The target is a cystatin domain-containing protein.

Target sequence: MLRGGIGEVKPATPEVQELCNQLKADAEKHSGENYDEFVALEYKTQVVAGTNYFIKVCVGSESYIHLRVYQPLPHTKQPPQLSSCQMSKAKHDEISYF

Starting minibinder: EIVFKADYVIVYVSFEDDDGDFLTYRARVDDPEKYDVELVLAYALYYVKEEDPDKYEELTELFYNNEDVEFRIYDENGELLLVYR

The predicted pose of the binder on its target:
Amino acid sequence: MLRGGIGEVKPATPEVQELCNQLKADAEKHSGENYDEFVALEYKTQVVAGTNYFIKVCVGSESYIHLRVYQPLPHTKQPPQLSSCQMSKAKHDEISYF
Amino acid sequence: EIVFKADYVIVYVSFEDDDGDFLTYRARVDDPEKYDVELVLAYALYYVKEEDPDKYEELTELFYNNEDVEFRIYDENGELLLVYR
Repeated sequence: MLRGGIGEVKPATPEVQELCNQLKADAEKHSGENYDEFVALEYKTQVVAGTNYFIKVCVGSESYIHLRVYQPLPHTKQPPQLSSCQMSKAKHDEISYF
Repeated sequence: EIVFKADYVIVYVSFEDDDGDFLTYRARVDDPEKYDVELVLAYALYYVKEEDPDKYEELTELFYNNEDVEFRIYDENGELLLVYR
């Protein structure tokens, strides 16, 4: 179900984890950190001309970030792109539009 | 997860523009079995953006503010499969 183009929160899947893995280096560049742990926990999607993913990622003990990832439509055969990230998130912080 | 069993679907996207005119855009999405509903809607939005970028901007403003945008999805036989408002 979509409300304002945004889906409900869903538990991470292997596919979402793979998105995160592809963008880990970009996230590290943004934060200036090296992440030993990079585990997707849950996510929301937003319907655009493509798909925006908003993903809660555990990066260590009590350490969380949220990633915004743009996945172009399949026919373009373009890789996902890290649009933005939010640092210093708590385990139970809701995934929001950003 | 909703999956459409059809060779293609026709998606009509309808909204009222800034001038008060009611607009409808038509998009064909092939092989919808490969996609969930969200991706079918994403393709419909892509086609509106390609056809009319300025109206796409007006459409997305309405859509993301949870205002009156309607998607109607039909199969190749003209049968209505889904309405999203």

All structures and effects on binding here are a model's predictions, presumably reasonable but not measured.

## Design 1: L59V+T60I+Y64N

These changes lie in the binder's second helix. Leu59 and Thr60 have no steady contact with the target, while Tyr64 hydrogen-bonds to the backbone of target Val47.

On assessment, this binder is predicted to outperform the starting design, and it becomes the parent for further changes. Ile60 now packs against target Val48, and binder Tyr56 gains a hydrogen bond to the backbone of target Ala49. Asn64 gives up the old hydrogen bond and only grazes target Ile6 and Gln46. Better coverage of the nonpolar loop may outweigh that loss, though no single change can take the credit.

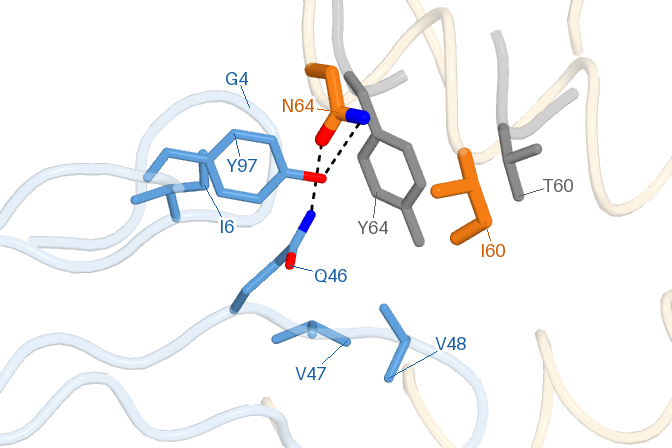
Y64N and T60I near target Gln46, Val47 and Val48, with old side chains in gray, new ones in orange and target residues in blue. Each close-up shows one of several predicted models, with close polar atoms joined by dashes; the text counts only contacts that most of the models share.

## Design 2: E58A+F63Q

In the same helix, Glu58 makes no lasting contact, and Phe63 lies against target Gly4 and Gly5.

The variant's predicted binding far exceeds the parent's, so both changes are carried forward. Gln63 hydrogen-bonds to target Gln46 and to the backbones of target Gly4 and Val47. Elsewhere, binder Glu38 gains a salt bridge with target Lys10 and a hydrogen bond to target Thr45. Glycine leaves its backbone accessible, so an amide that donates and accepts hydrogen bonds probably suits this spot better than a phenyl ring.

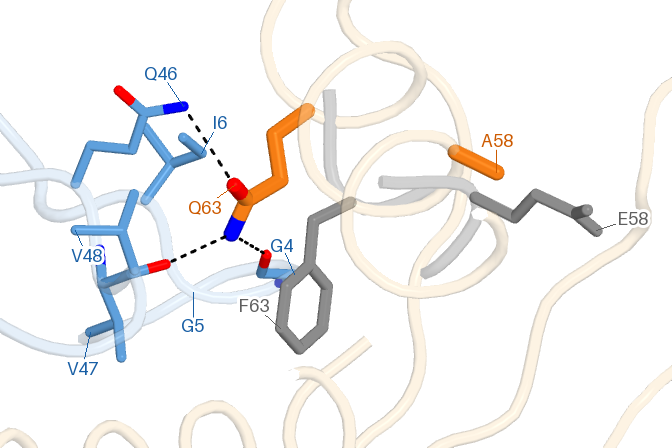
F63Q and E58A, shown with target Gly4, Gly5, Gln46 and Val47.

## Design 3: L39Q+A42Y+R85Q

In the binder's first helix, Leu39 touches target Pro74 and Ala42 sits against target Gly50. The binder's terminal Arg85 brushes target Arg3 and Gly4.

According to the prediction, this variant binds far worse than the parent, which stays. The model cannot place it reliably, so there are no new contacts to read. One plausible cause is that tyrosine cannot fit where alanine's methyl group meets the target.

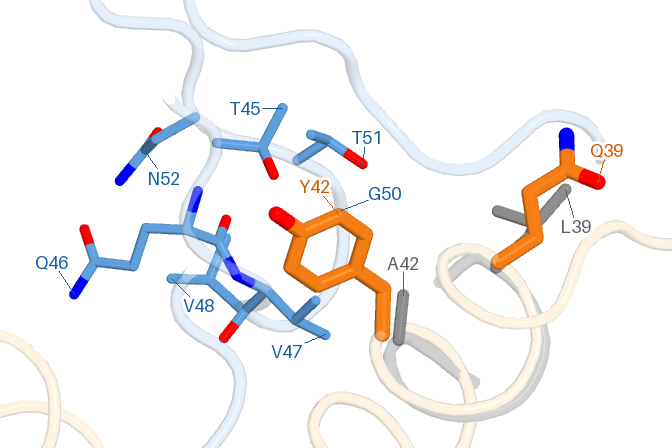
A42Y and L39Q overlaid on the parent's pose, near target Val47, Gly50 and Thr51.

## Design 4: E38Y+A42V+F71S

Binder Glu38 packs against target Leu2 and Val47 and bonds with target Lys10 and Thr45. Ala42 meets target Gly50, and Phe71, in the binder's third strand, covers target Gly4.

If these changes go ahead, the parent is expected to remain by far the better binder, so they are dropped. No dependable complex emerges. Losing the salt bridge, crowding position 42 and removing the ring at 71 could each contribute.

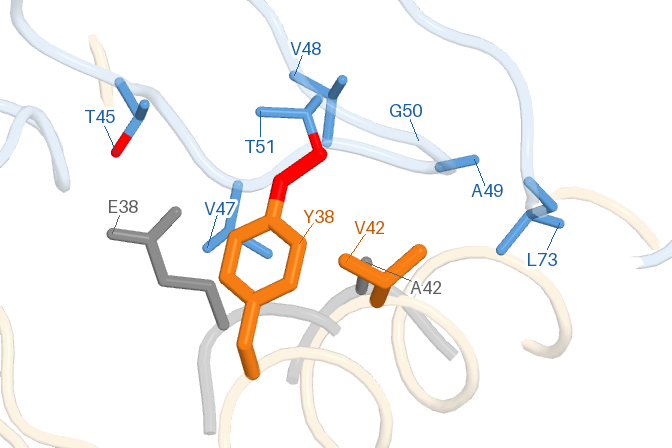
E38Y and A42V near target Thr45, Val47 and Gly50.

## Design 5: A42V+F71Y

Valine again replaces the alanine facing target Gly50. This time binder Glu38 stays, and the ring on target Gly4 only gains a hydroxyl.

The assessment predicts that this binder falls far short of the parent, again without a trustworthy placement. Because F71Y is chemically modest, suspicion falls on valine, which is bulkier than alanine and less suited to a helix. The hydroxyl could still share the blame.

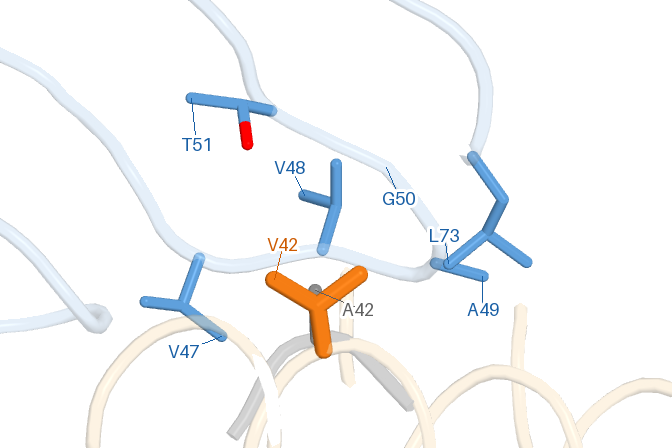
A42V beside target Ala49, Gly50 and Leu73.

## Design 6: D7K+L39T

Asp7 lies in a binder loop with no steady target contact. Leu39, in the first helix, rests on target Pro74.

This variant's computed binding surpasses the parent's, making it the new parent. Thr39 keeps the contact with target Pro74, and binder Tyr35 joins it there. Binder Tyr46 trades target His75 for Ala49. The smaller threonine may let its neighbors settle against the target, although the charge reversal at position 7 could also matter.

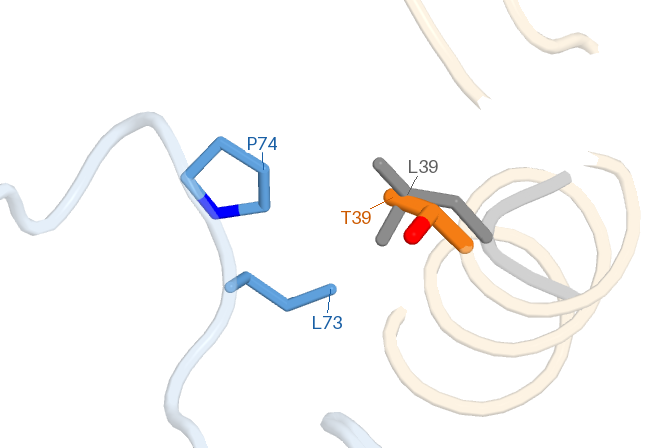
L39T beside target Leu73 and Pro74.

## Design 7: I60M+Q63W

In the binder's second helix, Ile60 touches target Val48. Gln63 lies against target Ile6 and hydrogen-bonds to target Gly4, Gln46 and Val47.

The prediction has this variant binding far worse than the parent, which is kept. Met60 still reaches target Val48. Trp63 rests on target Gly5 and bonds to the Val47 backbone, but the links to Gly4 and Gln46 disappear. A bulky indole, able to donate but not readily accept a hydrogen bond, probably cannot bridge these segments as glutamine does.

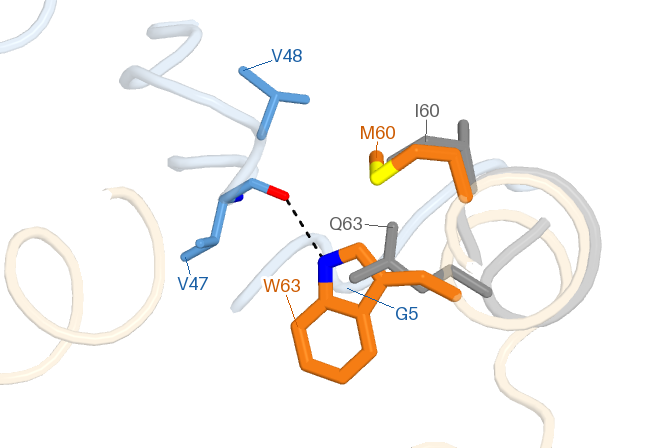
Q63W and I60M near target Gly5, Val47 and Val48, with the parent overlaid on the variant's pose.

## Design 8: Y43M+F71T

Tyr43, in the binder's first helix, lies along target Leu73, Pro74 and His75, hydrogen-bonding to the histidine's backbone and side chain. Binder Phe71 contacts target Gly4.

Should this pair go ahead, the parent is predicted to be much the stronger binder, so it stays. Met43 retains only target Leu73, and Thr71 has no steady partner. New contacts between binder Asn64 and target Tyr97 apparently cannot make up for the lost rings and hydroxyl.

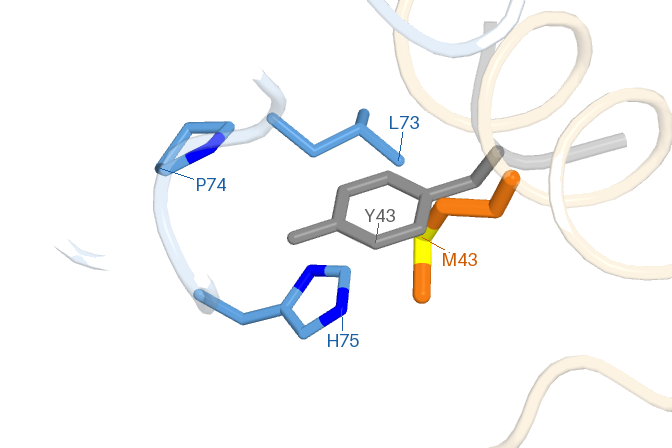
Y43M beside target Leu73, Pro74 and His75.

## Design 9: L41I+Y56F

Leu41, in the binder's first helix, skims target Leu2 and Val47. Tyr56, in the second, packs against target Ala49 and hydrogen-bonds to its backbone.

Once assessed, the binder is predicted to trail the parent by a wide margin and is set aside. Ile41 gains packing on target Val47, while Phe56 stays on target Ala49 without the hydrogen bond. Binder Gln63 also loses its bond to target Gln46. The missing hydroxyl is a likely cost, though the beta-branched isoleucine may also disturb its helix.

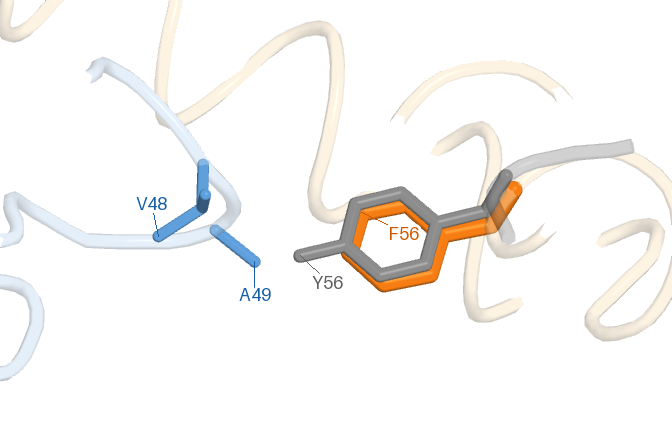
Y56F beside target Val48 and Ala49.

## Design 10: F22S+L45F

Phe22, in the binder's second strand, makes no regular target contact. Leu45, in the first helix, nestles against target Val47 and Val48.

The variant's modelled binding falls far below the parent's, and neither change is kept. Phe45 touches the same valines, and binder Tyr46 loses target Ala49, so the contacts explain little of the drop. The larger ring may fit poorly, or Ser22 may weaken the binder's own fold.

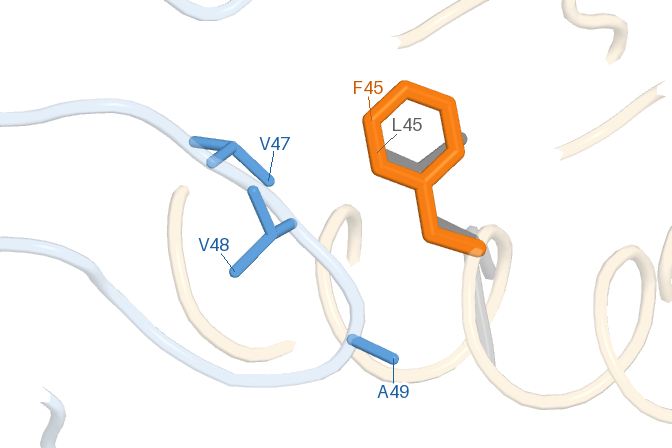
L45F beside target Val47, Val48 and Ala49.

## Design 11: N66G+F71W+V83I

Binder Asn66, in a loop, and Val83, in the fourth strand, have no steady partners on the target. Phe71 lies on target Gly4.

According to the model, the variant binds worse than the parent, which remains. Trp71 contacts target Val47 instead of Gly4, while Gly66 and Ile83 gain no contacts. Binder Glu38 loses its packing against target Leu2 and Thr45. The larger ring may nudge the interface, though a more flexible loop could also contribute.

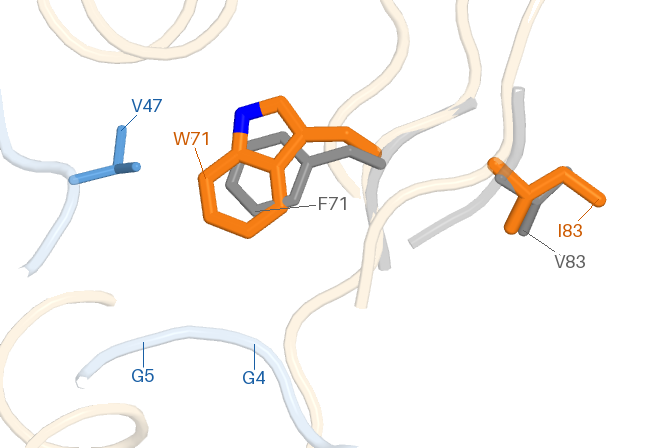
F71W and V83I, shown with target Gly4, Gly5 and Val47.

## Design 12: A42L+L45R

These positions sit about a turn apart on the binder's first helix, with Ala42 facing target Gly50 and Leu45 facing target Val47 and Val48.

If both changes are made, the parent is expected to bind far better, so it is retained. The model finds no convincing arrangement for the complex. Leucine probably overfills the space at 42, while arginine would bring a charge onto a nonpolar patch.

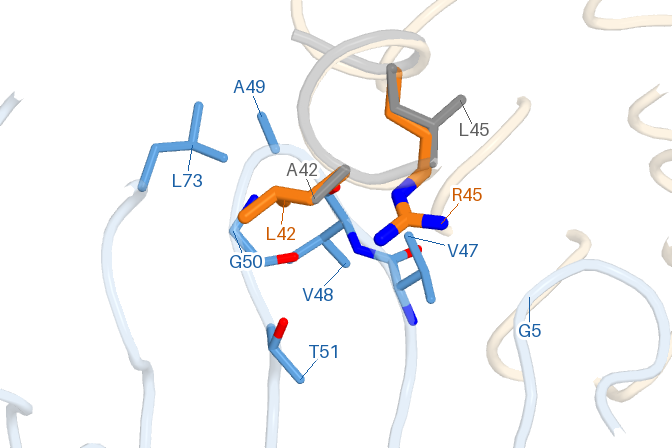
A42L and L45R overlaid on the parent's pose, near target Val47, Val48 and Gly50.

## Design 13: L41V+R85W

Both binder residues make only glancing contacts, Leu41 with target Leu2 and Val47, and Arg85 with target Leu2, Arg3 and Gly4.

In the computed assessment, this binder greatly underperforms the parent and is discarded. Yet Val41 packs against target Val47, and Trp85 touches target Met1 and Arg3 while its backbone bonds to those of target Leu2 and Gly4. Meanwhile, binder Glu38 loses its hold on target Leu2 and Thr45. Gripping the target's N-terminus may come at the expense of the first helix, or valine may unsettle that helix, as isoleucine possibly does in design 9.

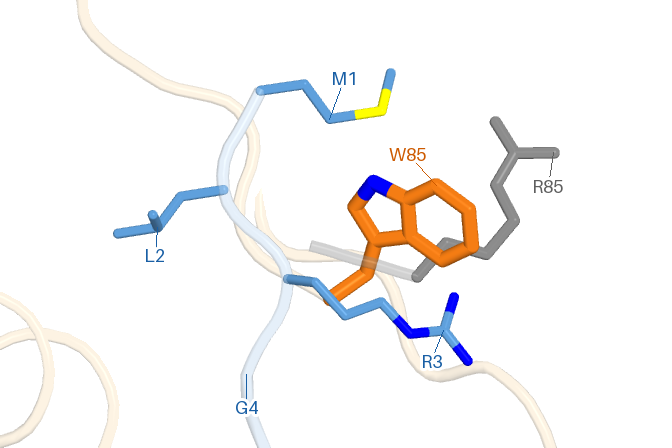
R85W beside target Met1, Leu2, Arg3 and Gly4.

## Design 14: Y43R+Q63M+V69A

Binder Tyr43 spans target Leu73 to His75, and Gln63 bridges target Gly4, Gln46 and Val47. Val69, in a binder loop, touches target Gly4.

The variant's predicted binding is far weaker than the parent's, so the parent stands. Arg43 contacts target Leu73 and bonds to His75, but loses Pro74 and the backbone bond. Met63 and Ala69 hardly reach the target. Methionine is close to glutamine in size, which suggests that polarity matters at 63, although the other changes prevent a clean test.

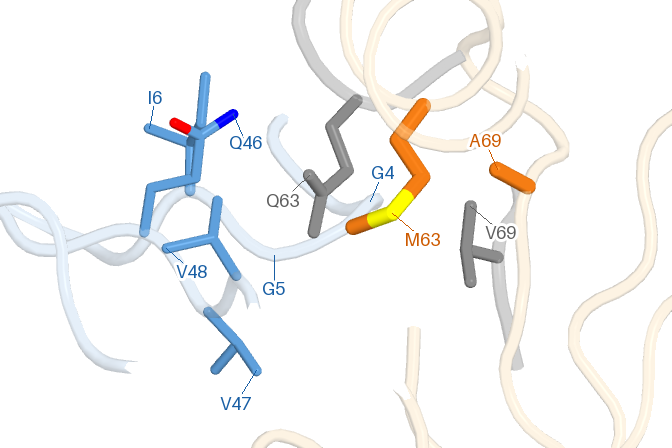
Q63M and V69A near target Gly4, Gly5, Gln46 and Val47.

## Design 15: E38T+Y43D

On the binder's first helix, Glu38 pairs with target Lys10, bonds to target Thr45 and touches target Leu2 and Val47. Tyr43 covers target Leu73 to His75.

By the prediction, this variant binds much more poorly than the parent and is not adopted. Its position on the target is uncertain. Threonine cannot form the salt bridge and aspartate lacks tyrosine's broad surface, so the helix probably loses support at both sites.

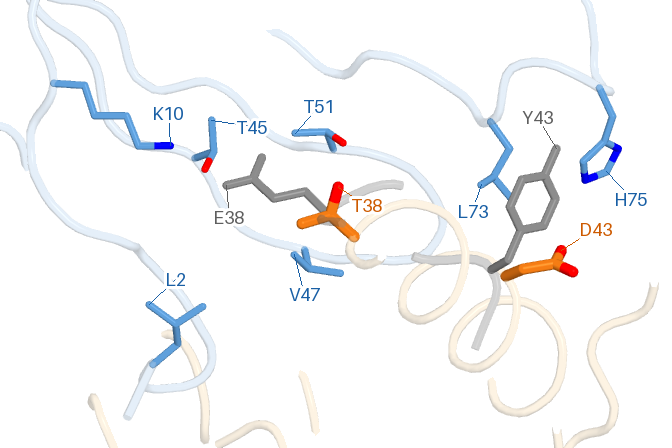
E38T and Y43D, shown with target Lys10, Thr45, Leu73 and His75.

## Design 16: L45N+Y84K

Binder Leu45 covers target Val47 and Val48. Tyr84, in the binder's fourth strand, leans on target Leu2.

If these changes go ahead, the parent is predicted to stay far ahead, so they are left out. Asn45 hydrogen-bonds to the backbones of both target valines but packs only against Val48, and Lys84 scarcely meets target Leu2. Binder Gln63 loses its bond to target Gly4. The new polar contacts probably fail to repay the lost hydrophobic packing and the cost of stripping water from an amide.

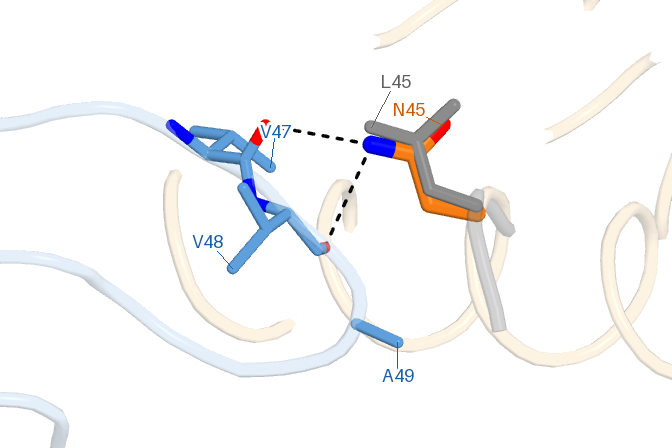
L45N beside target Val47, Val48 and Ala49.

## The resulting binder

Design 6 is the best overall and is predicted to bind far better than the start. It carries D7K+L39T+E58A+L59V+T60I+F63Q+Y64N.

Final sequence: EIVFKAKYVIVYVSFEDDDGDFLTYRARVDDPEKYDVETVLAYALYYVKEEDPDKYEAVIELQNNNEDVEFRIYDENGELLLVYR

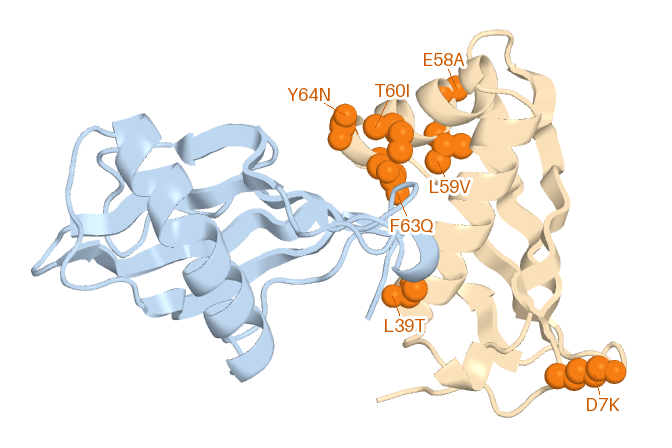
The final complex, with the target in pale blue, the binder in pale orange and side chains that differ from the start as orange spheres.

## What this target wants

The predictions favor a close, mostly nonpolar fit around the target's Val47 to Gly50 segment. The binder supplies it with a tiny Ala42, aliphatic Leu45 and Ile60, and Tyr56, whose hydroxyl reaches the target backbone. At target Leu73 to His75, they favor tyrosine at binder position 43 for both packing and hydrogen bonding, supported by binder Tyr35, Thr39 and Tyr46.

The favored polar anchors are an acidic Glu38, facing target Lys10 and Thr45, and the amide of Gln63, which links target Gly4, Gln46 and Val47. Binder Asn64 also bonds to target Gln46 in the final model, while binder Val69, Phe71 and Tyr84 cover target Gly4 and Leu2.

Because every design combines changes, these single-position preferences remain inferences. The predictions argue against enlarging binder position 42, placing aromatic or polar residues at 45, putting beta-branched residues at 41, making 63 hydrophobic, or replacing Glu38, Tyr43, Tyr56 or Phe71. They favor preserving these anchors over gaining new contacts at their expense.